Scientist: The target is an AAA family ATPase, possibly a single domain of it: MTTLHLMVGLPGAGKTTLARQLAAEQRALRLTPDEWMIPLFGAPDVNGRRDVLEGRMLALALEAVRLGIDVVLDFGCWSRDERSAVRSLTEAAGAVFRLVYLPVEPAAQRARIDRRREPALRIGDAELAQARALFEEPDRAETDGRAVDNPPAGSASWEEWAAARWPGLTQN

The starting nanobody, numbered sequentially, is: QVQLVESGGGLVQAGGSLRLSCAASGFIFSIDIMAWYRQAPGKEREWVAAIKVSSGIIKYADSVKGRFTISRDNAKNTVYLQMNSLKPEDTAVYYCYVQTSRSYWGQGTQVTVSA

Structure prediction before any mutation:
Amino acid sequence: MTTLHLMVGLPGAGKTTLARQLAAEQRALRLTPDEWMIPLFGAPDVNGRRDVLEGRMLALALEAVRLGIDVVLDFGCWSRDERSAVRSLTEAAGAVFRLVYLPVEPAAQRARIDRRREPALRIGDAELAQARALFEEPDRAETDGRAVDNPPAGSASWEEWAAARWPGLTQN
Amino acid sequence: QVQLVESGGGLVQAGGSLRLSCAASGFIFSIDIMAWYRQAPGKEREWVAAIKVSSGIIKYADSVKGRFTISRDNAKNTVYLQMNSLKPEDTAVYYCYVQTSRSYWGQGTQVTVSA
């Protein structure tokens, strides 16, 4: 059955390494915004354009699964709402949604971050604590595929919510 | 060039309020996180409030929940910290923080809360 895998994890969890392995094993299309942002815009973080690109990549992912192609989506979906939206859109496309959550213990995370070659990419303990606070860790219901969340107040559907979150999803 | 300019610090009596602003300019990159940190003399720097810009998640340190509010002006790339019910313990240098693929720090603004 055609599957969309959503990679979820904090910095230092090994998410990119696993994403590459999974894509090779499944012959899946791997979609990682950084790899597109740099060739298109010369930098990994151009103001406002990453959200649009992620929308286009999500649209591409949904088209791929409709064509029977497995996908590995390596977005920064730290919120439960983002993950619920991708699940809803994937299931509406007739594909299986799989959340691939890589937890990392604080000590192991710290060790992996400290080994980064570029000092500007290293982050301190306060930044790690802040990142963990912002990260909505998937619970058992979410990782087991049993979570069925409604969109937040103000959106009638996950399709509507996702279009607002990712402006590029529904290009005119 | 990237610049983070804080303003709004100063001296205030306990129970008072201050509003900090941080104007972010020179960014052509997608901003991932905007936050406020603080450092009191002789203490480690600690995060106070943060926004994950793309998802809209907002979080506060326990010590300031219910008293401080972080917000941003999307049009101006400006982040604010409304500080109410200030206590002497809130006395610190407050730093604006922006994360893209890299971390950027402001110069800091002093907040002093007198008893």
């Amino acid at each position: 059955m055609t599957t969309l895998h959503l990679m979820v994890g904090l910095p230092g969890a090994g998410k990119t390494t696993l994403a590459r392995q999974l894509a090779a094993e499944q012959r899946a299309l791997r979609l990682t915004p950084d790899e597109w942002m740099i060739p298109l815009f010369g930098a990994p973080d151009v103001n406002g354009r990453r959200d649009v690109l992620e929308g286009r990549m999500l649209a591409l992912a949904l088209e791929a699964v409709r064509l029977g192609i497995d996908v590995v989506l390596d977005f920064g979906c730290w919120s439960r709402d983002e993950r619920s939206a991708v699940r809803s859109l994937t299931e509406a496309a007739g594909a299986v949604f799989r959340l691939v959550y890589l937890p990392v213990e604080p000590a192991a995370q710290r060790a992996r971050i400290d080994r980064r070659r570029e000092p500007a990419l290293r982050i301190g303990d306060a930044e790690l604590a802040q990142a963990r606070a912002l990260f909505e860790e998937p619970d058992r219901a979410e990782t087991d595929g049993r979570a069925v969340d409604n969109p937040p107040a103000g959106s009638a559907s996950w399709e509507e919510w996702a279009a607002a979150r990712w402006p590029g999803l529904t290009q005119n | 060039q990237v610049q983070l300019v804080e303003s709004g610090g100063g001296l205030v009596q306990a129970g008072g309020s201050l509003r900090l602003s941080c104007a972010a300019s020179g960014f052509i990159f997608s901003i991932d996180i905007m936050a406020w940190y603080r450092q009191a003399p002789g203490k480690e720097r600690e995060w106070v409030a943060a926004i994950k810009v793309s998802s809209g998640i907002i979080k506060y340190a326990d010590s300031v929940k219910g008293r401080f509010t972080i917000s941003r002006d999307n049009a101006k790339n400006t982040v604010y910290l409304q500080m109410n019910s200030l206590k002497p313990e809130d006395t610190a240098v407050y730093y604006c923080y922006v994360q893209t693929s890299r971390s950027y720090w402001g110069q800091g603004t002093q907040v002093t809360v007198s008893a």

Colleague: Every structure and outcome here is a model's prediction, not an experimental measurement.

Scientist: Binder Phe29 rests on target Ala43, Asp45 and Val46, Ser55 grazes target Ser79 and Glu82, and Ile57 meets target Ser79 and Glu136. Could F29S/S55G/I57F boost binding?

Colleague: No, predicted binding falls sharply, with no reliable pose. Losing an aromatic ring at 29 or adding one at 57 might be responsible.

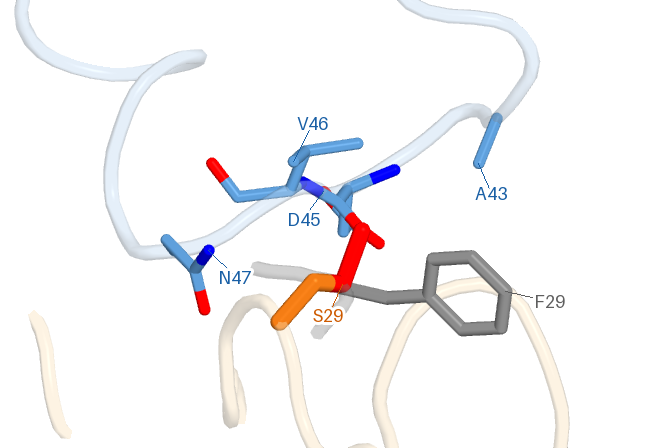
F29S beside target Ala43, Asp45, Val46 and Asn47, with the old side chain gray, the new one orange and target residues blue. Only one of the repeated predictions is pictured each time, with dashes for its possible hydrogen bonds; the text counts only contacts that most of the models share.

Scientist: How does K52M/Y97F/S101G affect affinity? Binder Lys52 lies against target Trp78 and Leu134, Tyr97 against target Glu127, and Ser101 makes a backbone hydrogen bond with target Asp45.

Colleague: Predicted affinity drops steeply, and the binder has no convincing placement. Each mutation removes a polar group, but their effects can't be separated.

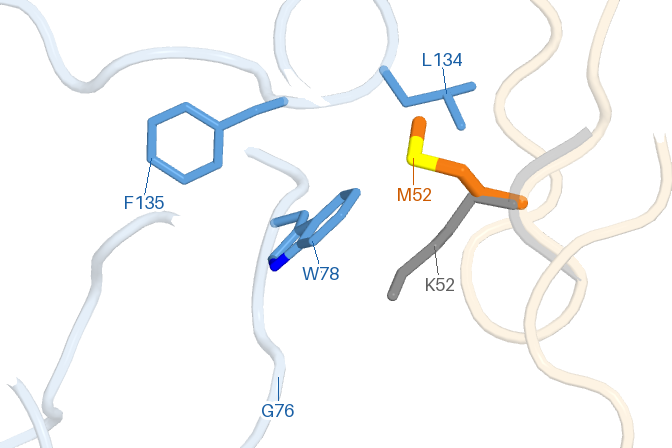
K52M near target Trp78 and Leu134.

Scientist: Can I order S55G alone without losing binding? That CDR2 serine only brushes target Ser79 and Glu82.

Colleague: Yes, binding is predicted to improve, making this the running best. Gly55 skims target Glu82 and Arg165. Binder Ile57 trades target Glu136 for Trp78, while binder Ser30 loses its hydrogen bond to target Val46. Glycine may let the loop settle differently, and it is probably not what sank the first trial.

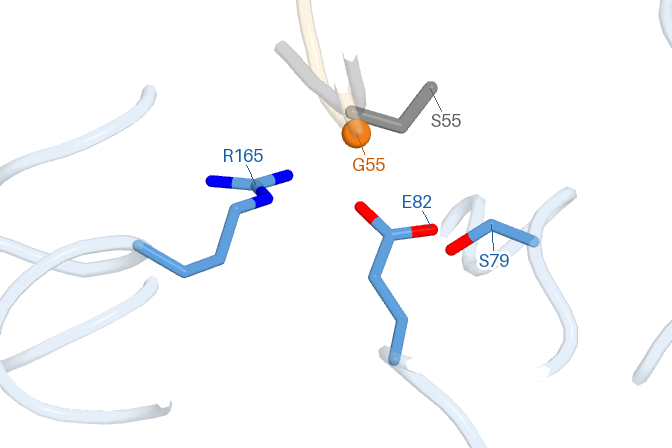
S55G near target Ser79, Glu82 and Arg165.

Scientist: Could F29Y/K52R/G55D strengthen binding? Binder Phe29 now grazes target Asp45 and Val46, Lys52 meets target Trp78 and Leu134, and Gly55 skims target Glu82 and Arg165.

Colleague: No, modelled binding is far weaker, without a dependable pose. Arginine might crowd target Trp78, or aspartate repel target Glu82.

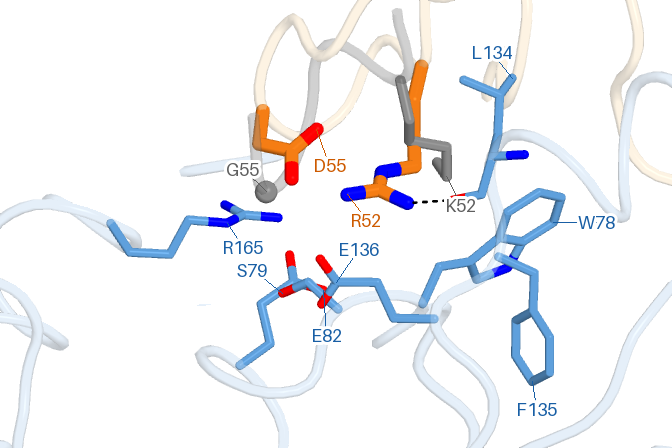
K52R/G55D near target Trp78, Glu82, Leu134 and Arg165.

Scientist: Evaluate F29W/I57S/S101T. Binder Phe29 brushes target Asp45 and Val46, Ile57 covers target Trp78, Ser79 and Leu134, and Ser101 grazes target Leu121.

Colleague: Predicted affinity decreases. Trp29 and Thr101 make only glancing contacts, and Ser57 just reaches target Leu134. Lost hydrophobic packing at 57 plausibly outweighs a new hydrogen bond from binder Ser30 to target Arg50.

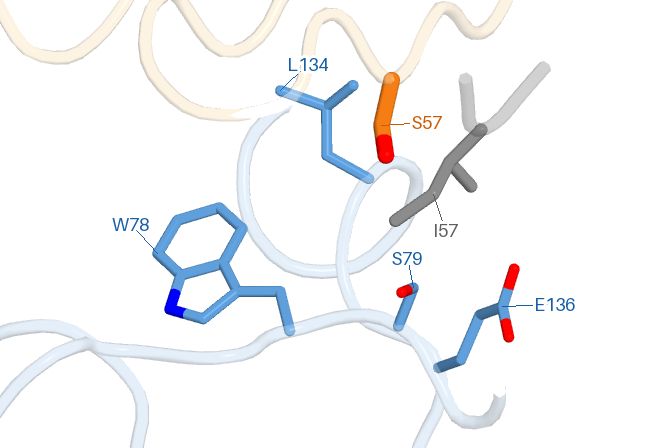
I57S near target Trp78, Ser79, Leu134 and Glu136.

Scientist: Is G55D/Y97F/S101D safe to order? Binder Gly55 skims target Glu82 and Arg165, Tyr97 leans on target Glu127, and Ser101 brushes target Leu121.

Colleague: No, binding is expected to drop greatly, and no credible pose emerges. Both designs with Asp55 fare badly, consistent with repulsion by target Glu82, but so do both with Phe97.

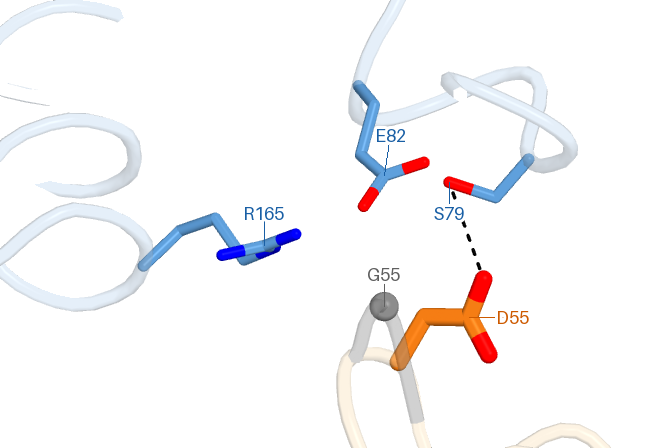
G55D near target Ser79, Glu82 and Arg165.

Scientist: Could F29D/S54G/G55S boost binding? Binder Phe29 grazes target Asp45 and Val46, while Ser54 and Gly55 lightly touch target Glu82 and Arg165.

Colleague: Yes, predicted binding improves, and this becomes the running best. Gly54 makes a backbone hydrogen bond to target Arg165, the restored Ser55 hydrogen-bonds to target Glu82, and Asp29 hardly touches the target. Glycine at 54 may let the turn position both bonds, though no mutation is isolated.

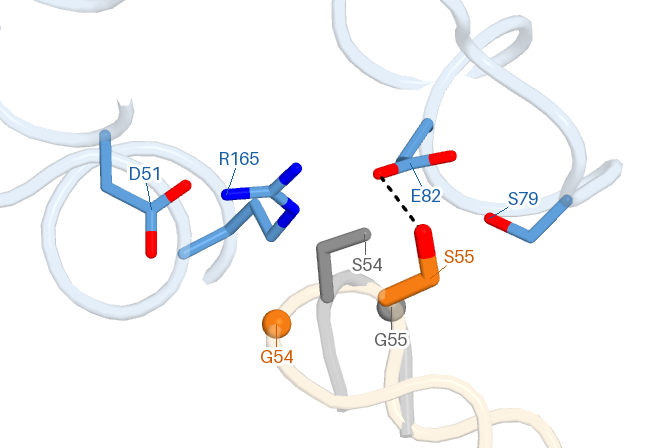
S54G/G55S near target Asp51, Ser79, Glu82 and Arg165.

Scientist: What does S30N/G54E/Y97S do to affinity? Binder Ser30 skims target Asp45, Gly48 and Arg49, Gly54 bonds to target Arg165, and Tyr97 rests on target Glu127.

Colleague: Predicted affinity decreases sharply. The pose shifts, and Asn30 hydrogen-bonds to the backbone of target Gly48. Glu54 merely rests on target Arg165, and Ser97 has no lasting contact. Binder Ser55 loses its bond, Ile57 leaves target Trp78 and Leu134, and binder Glu44 nears the like-charged target Asp125. Disrupting CDR2's contacts probably contributes.

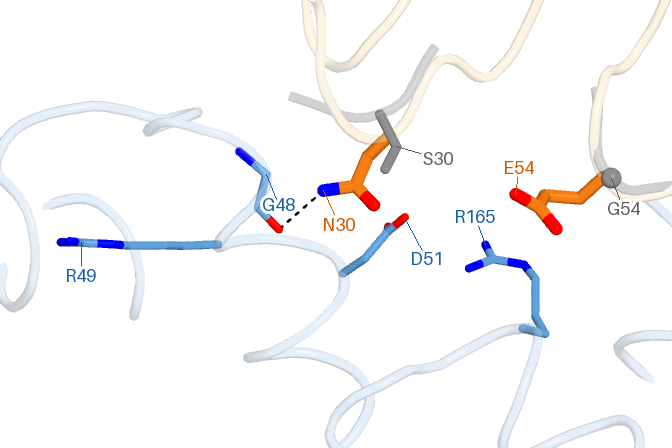
S30N/G54E near target Gly48, Arg49, Asp51 and Arg165.

Scientist: Can I order A50S/K52Y/I57Y without losing binding? Binder Ala50 meets target Gln130 and Leu134, Lys52 meets target Trp78 and Leu134, and Ile57 spans target Trp78, Ser79, Leu134 and Glu136.

Colleague: No, predicted binding is far worse, with no trustworthy pose. Two tyrosines may overfill the space around target Trp78 and Leu134.

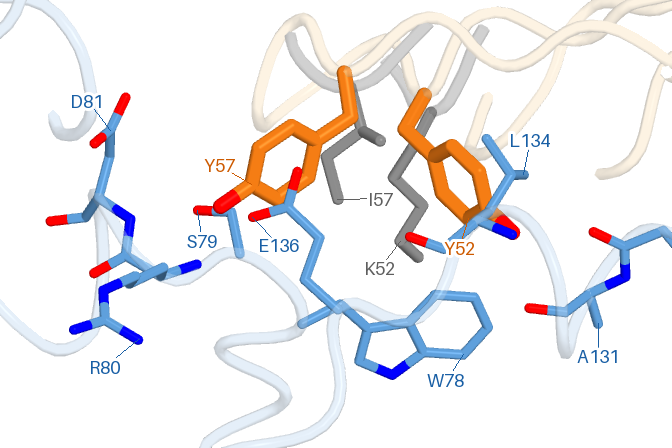
K52Y/I57Y near target Trp78, Ser79, Leu134 and Glu136.

Scientist: Could I28D/R102G/S103G boost binding? Binder Ile28 grazes target Val46 and Asn47. In CDR3, Arg102 forms a salt bridge with target Glu118 and rests on target Ala120, which Ser103 brushes.

Colleague: Yes, binding is predicted to improve, giving a new running best. The pose shifts. Asp28 forms a salt bridge with target Arg117, binder Ser101 hydrogen-bonds to that arginine, and Gly103 pairs backbones with target Leu121. Gly102 touches only lightly. Binder Ile33 gains target Ala131 and Gln99 gains target Ile123, though Tyr37 loses target Ala126 and Gln130. Charge pairing and a more pliable CDR3 may work together.

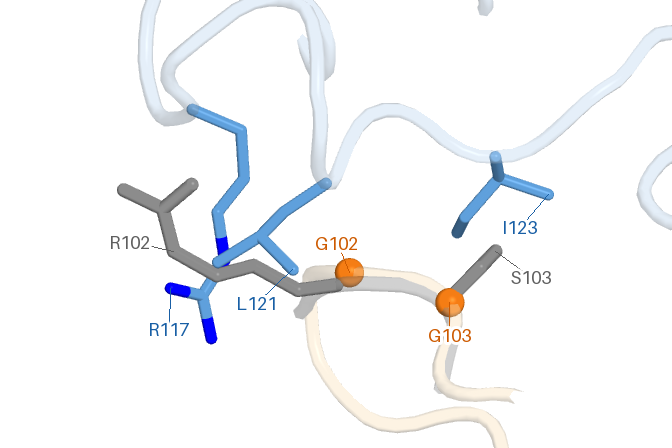
R102G/S103G near target Arg117, Leu121 and Ile123.

Scientist: Evaluate S30E/G54S/Y104D. Binder Ser30 skims target Asp34, Pro44, Asp45 and Arg50, and Gly54 bonds to target Arg165. Tyr104 hydrogen-bonds to target Arg117 and lies against target Leu121.

Colleague: Predicted affinity falls steeply, and the placement is uncertain. Glu30 would approach two target aspartates, and Asp104 sacrifices the ring's packing. Either could matter, as could losing the glycine.

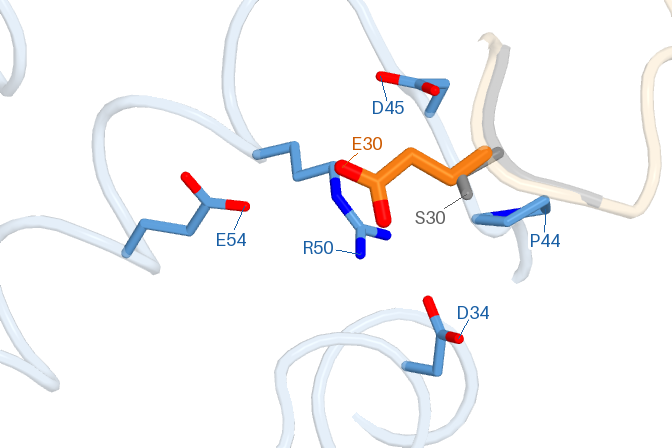
S30E near target Asp34, Pro44, Asp45 and Arg50.

Scientist: Is G54K/G102R/G103A safe to order? Binder Gly54 and Gly103 make backbone bonds with target Arg165 and Leu121 respectively, and Gly102 brushes target Arg117, Leu121 and Ile123.

Colleague: No, expected binding drops greatly. In a shifted pose, Lys54 forms a salt bridge with target Asp51, but Arg102 and Ala103 make no stable contact. Binder Asp28 loses target Arg117, and Ile33 loses target Trp78 and Ala131. The glycines may permit a fit that one new salt bridge can't replace.

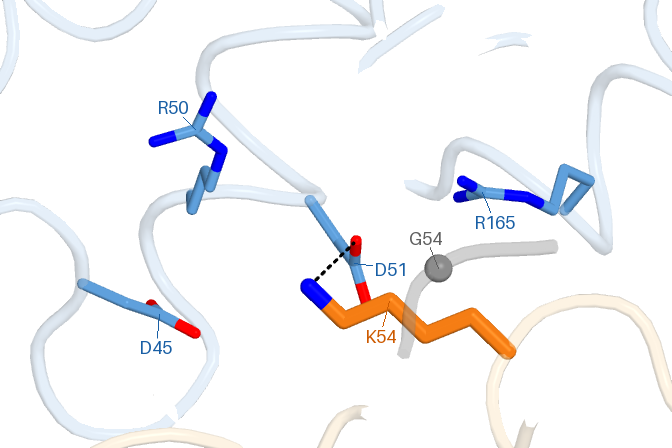
G54K near target Asp45, Arg50, Asp51 and Arg165.

Scientist: Could D28S/K59V/Y97L strengthen binding? Binder Asp28 pairs with target Arg117, Lys59 rests on target Leu134, and Tyr97 on target Glu127.

Colleague: No, modelled binding is much weaker, with no reliable pose. Removing the salt bridge is one candidate cause, and shortening the other two side chains is another.

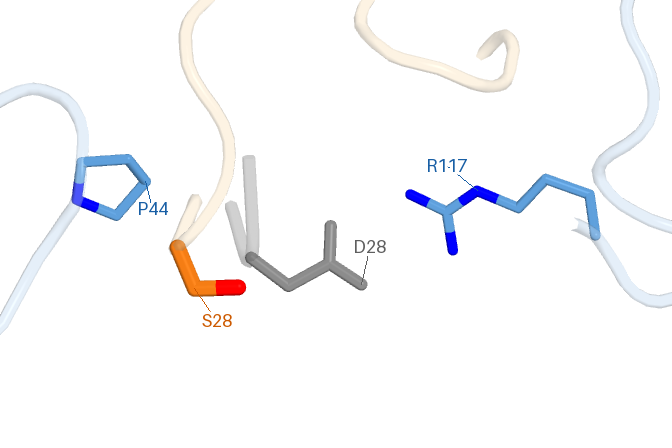
D28S near target Pro44 and Arg117.

Scientist: What about the affinity of K52R alone? Binder Lys52 lies against target Trp78.

Colleague: Predicted affinity decreases sharply, leaving no convincing pose. The charge is unchanged, so shape probably matters: lysine's slender chain may fit against the tryptophan where arginine's broad tip can't. This mutation could also account for the fourth trial's result.

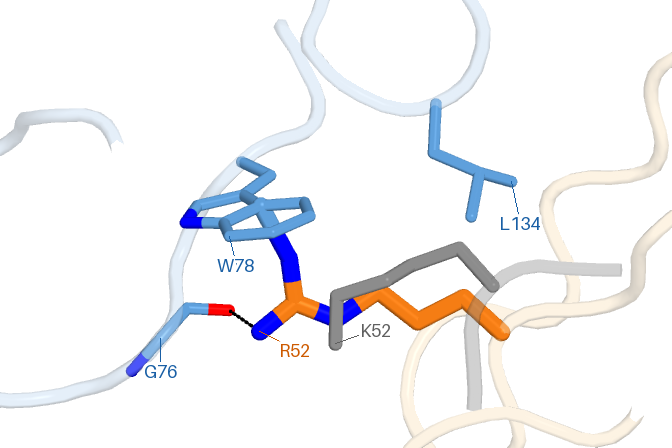
K52R near target Gly76, Trp78 and Leu134.

Scientist: Can I order S30D/G54S/Y97F without losing binding? Binder Ser30 grazes target Asp34, Pro44, Asp45 and Arg50, Gly54 bonds to target Arg165, and Tyr97 leans on target Glu127.

Colleague: No, predicted binding drops greatly, without a dependable pose. An acid at 30, serine at 54 and phenylalanine at 97 all recur in poorly faring designs, so the cause stays unresolved.

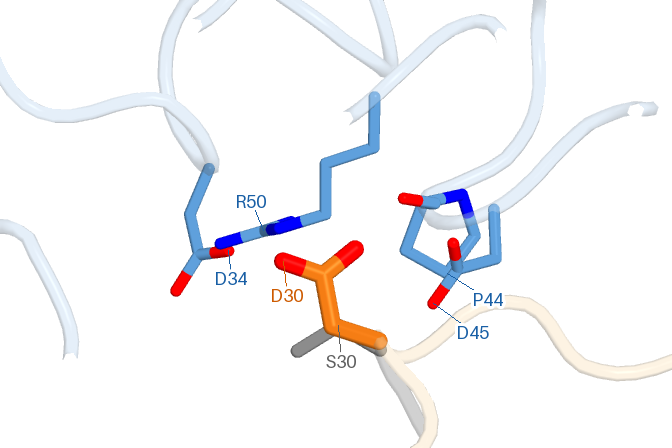
S30D near target Asp34, Pro44, Asp45 and Arg50.

Scientist: Which design is best overall?

Colleague: The tenth trial's, carrying I28D/F29D/S54G/R102G/S103G, with position 55 back to serine. Its interface is confidently modelled, and it is predicted to bind far better than the start: QVQLVESGGGLVQAGGSLRLSCAASGFDDSIDIMAWYRQAPGKEREWVAAIKVGSGIIKYADSVKGRFTISRDNAKNTVYLQMNSLKPEDTAVYYCYVQTSGGYWGQGTQVTVSA

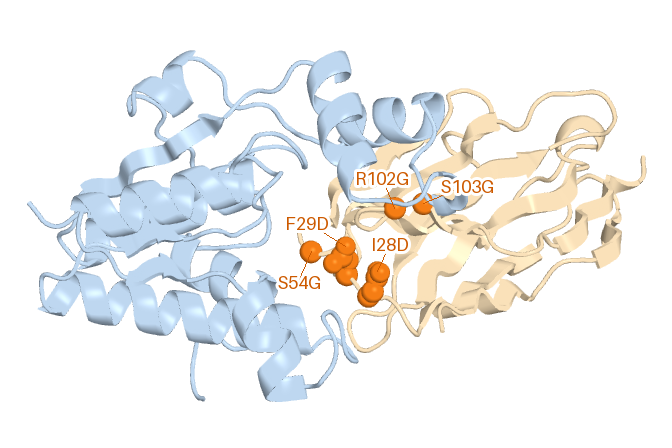
The final complex, with the target pale blue, the binder pale orange and side chains that differ from the start as orange spheres.

Scientist: What does this target want from a binder?

Colleague: The predictions favor binder Ile33, Lys52, Ile57 and Lys59 packing around target Trp78 and Leu134, with the clearest evidence for lysine at 52. They favor glycine at binder 54 by target Arg165, beside a small, uncharged residue at 55. Target Arg117 suits an acid at binder 28 and hydrogen bonds from Ser101 and Tyr104, while glycines at 102 and 103 seem to bring CDR3 against target Leu121. Binder Tyr37, Tyr97 and Trp105 cover target Glu127, and Trp47 meets target Gln130.

The predictions argue against arginine at binder 52. More tentatively, since these mutations come in groups, they disfavor other replacements at 52, aromatics or serine at 57, acids at 30 or 55, and replacing Tyr97 or the glycines at 54, 102 and 103.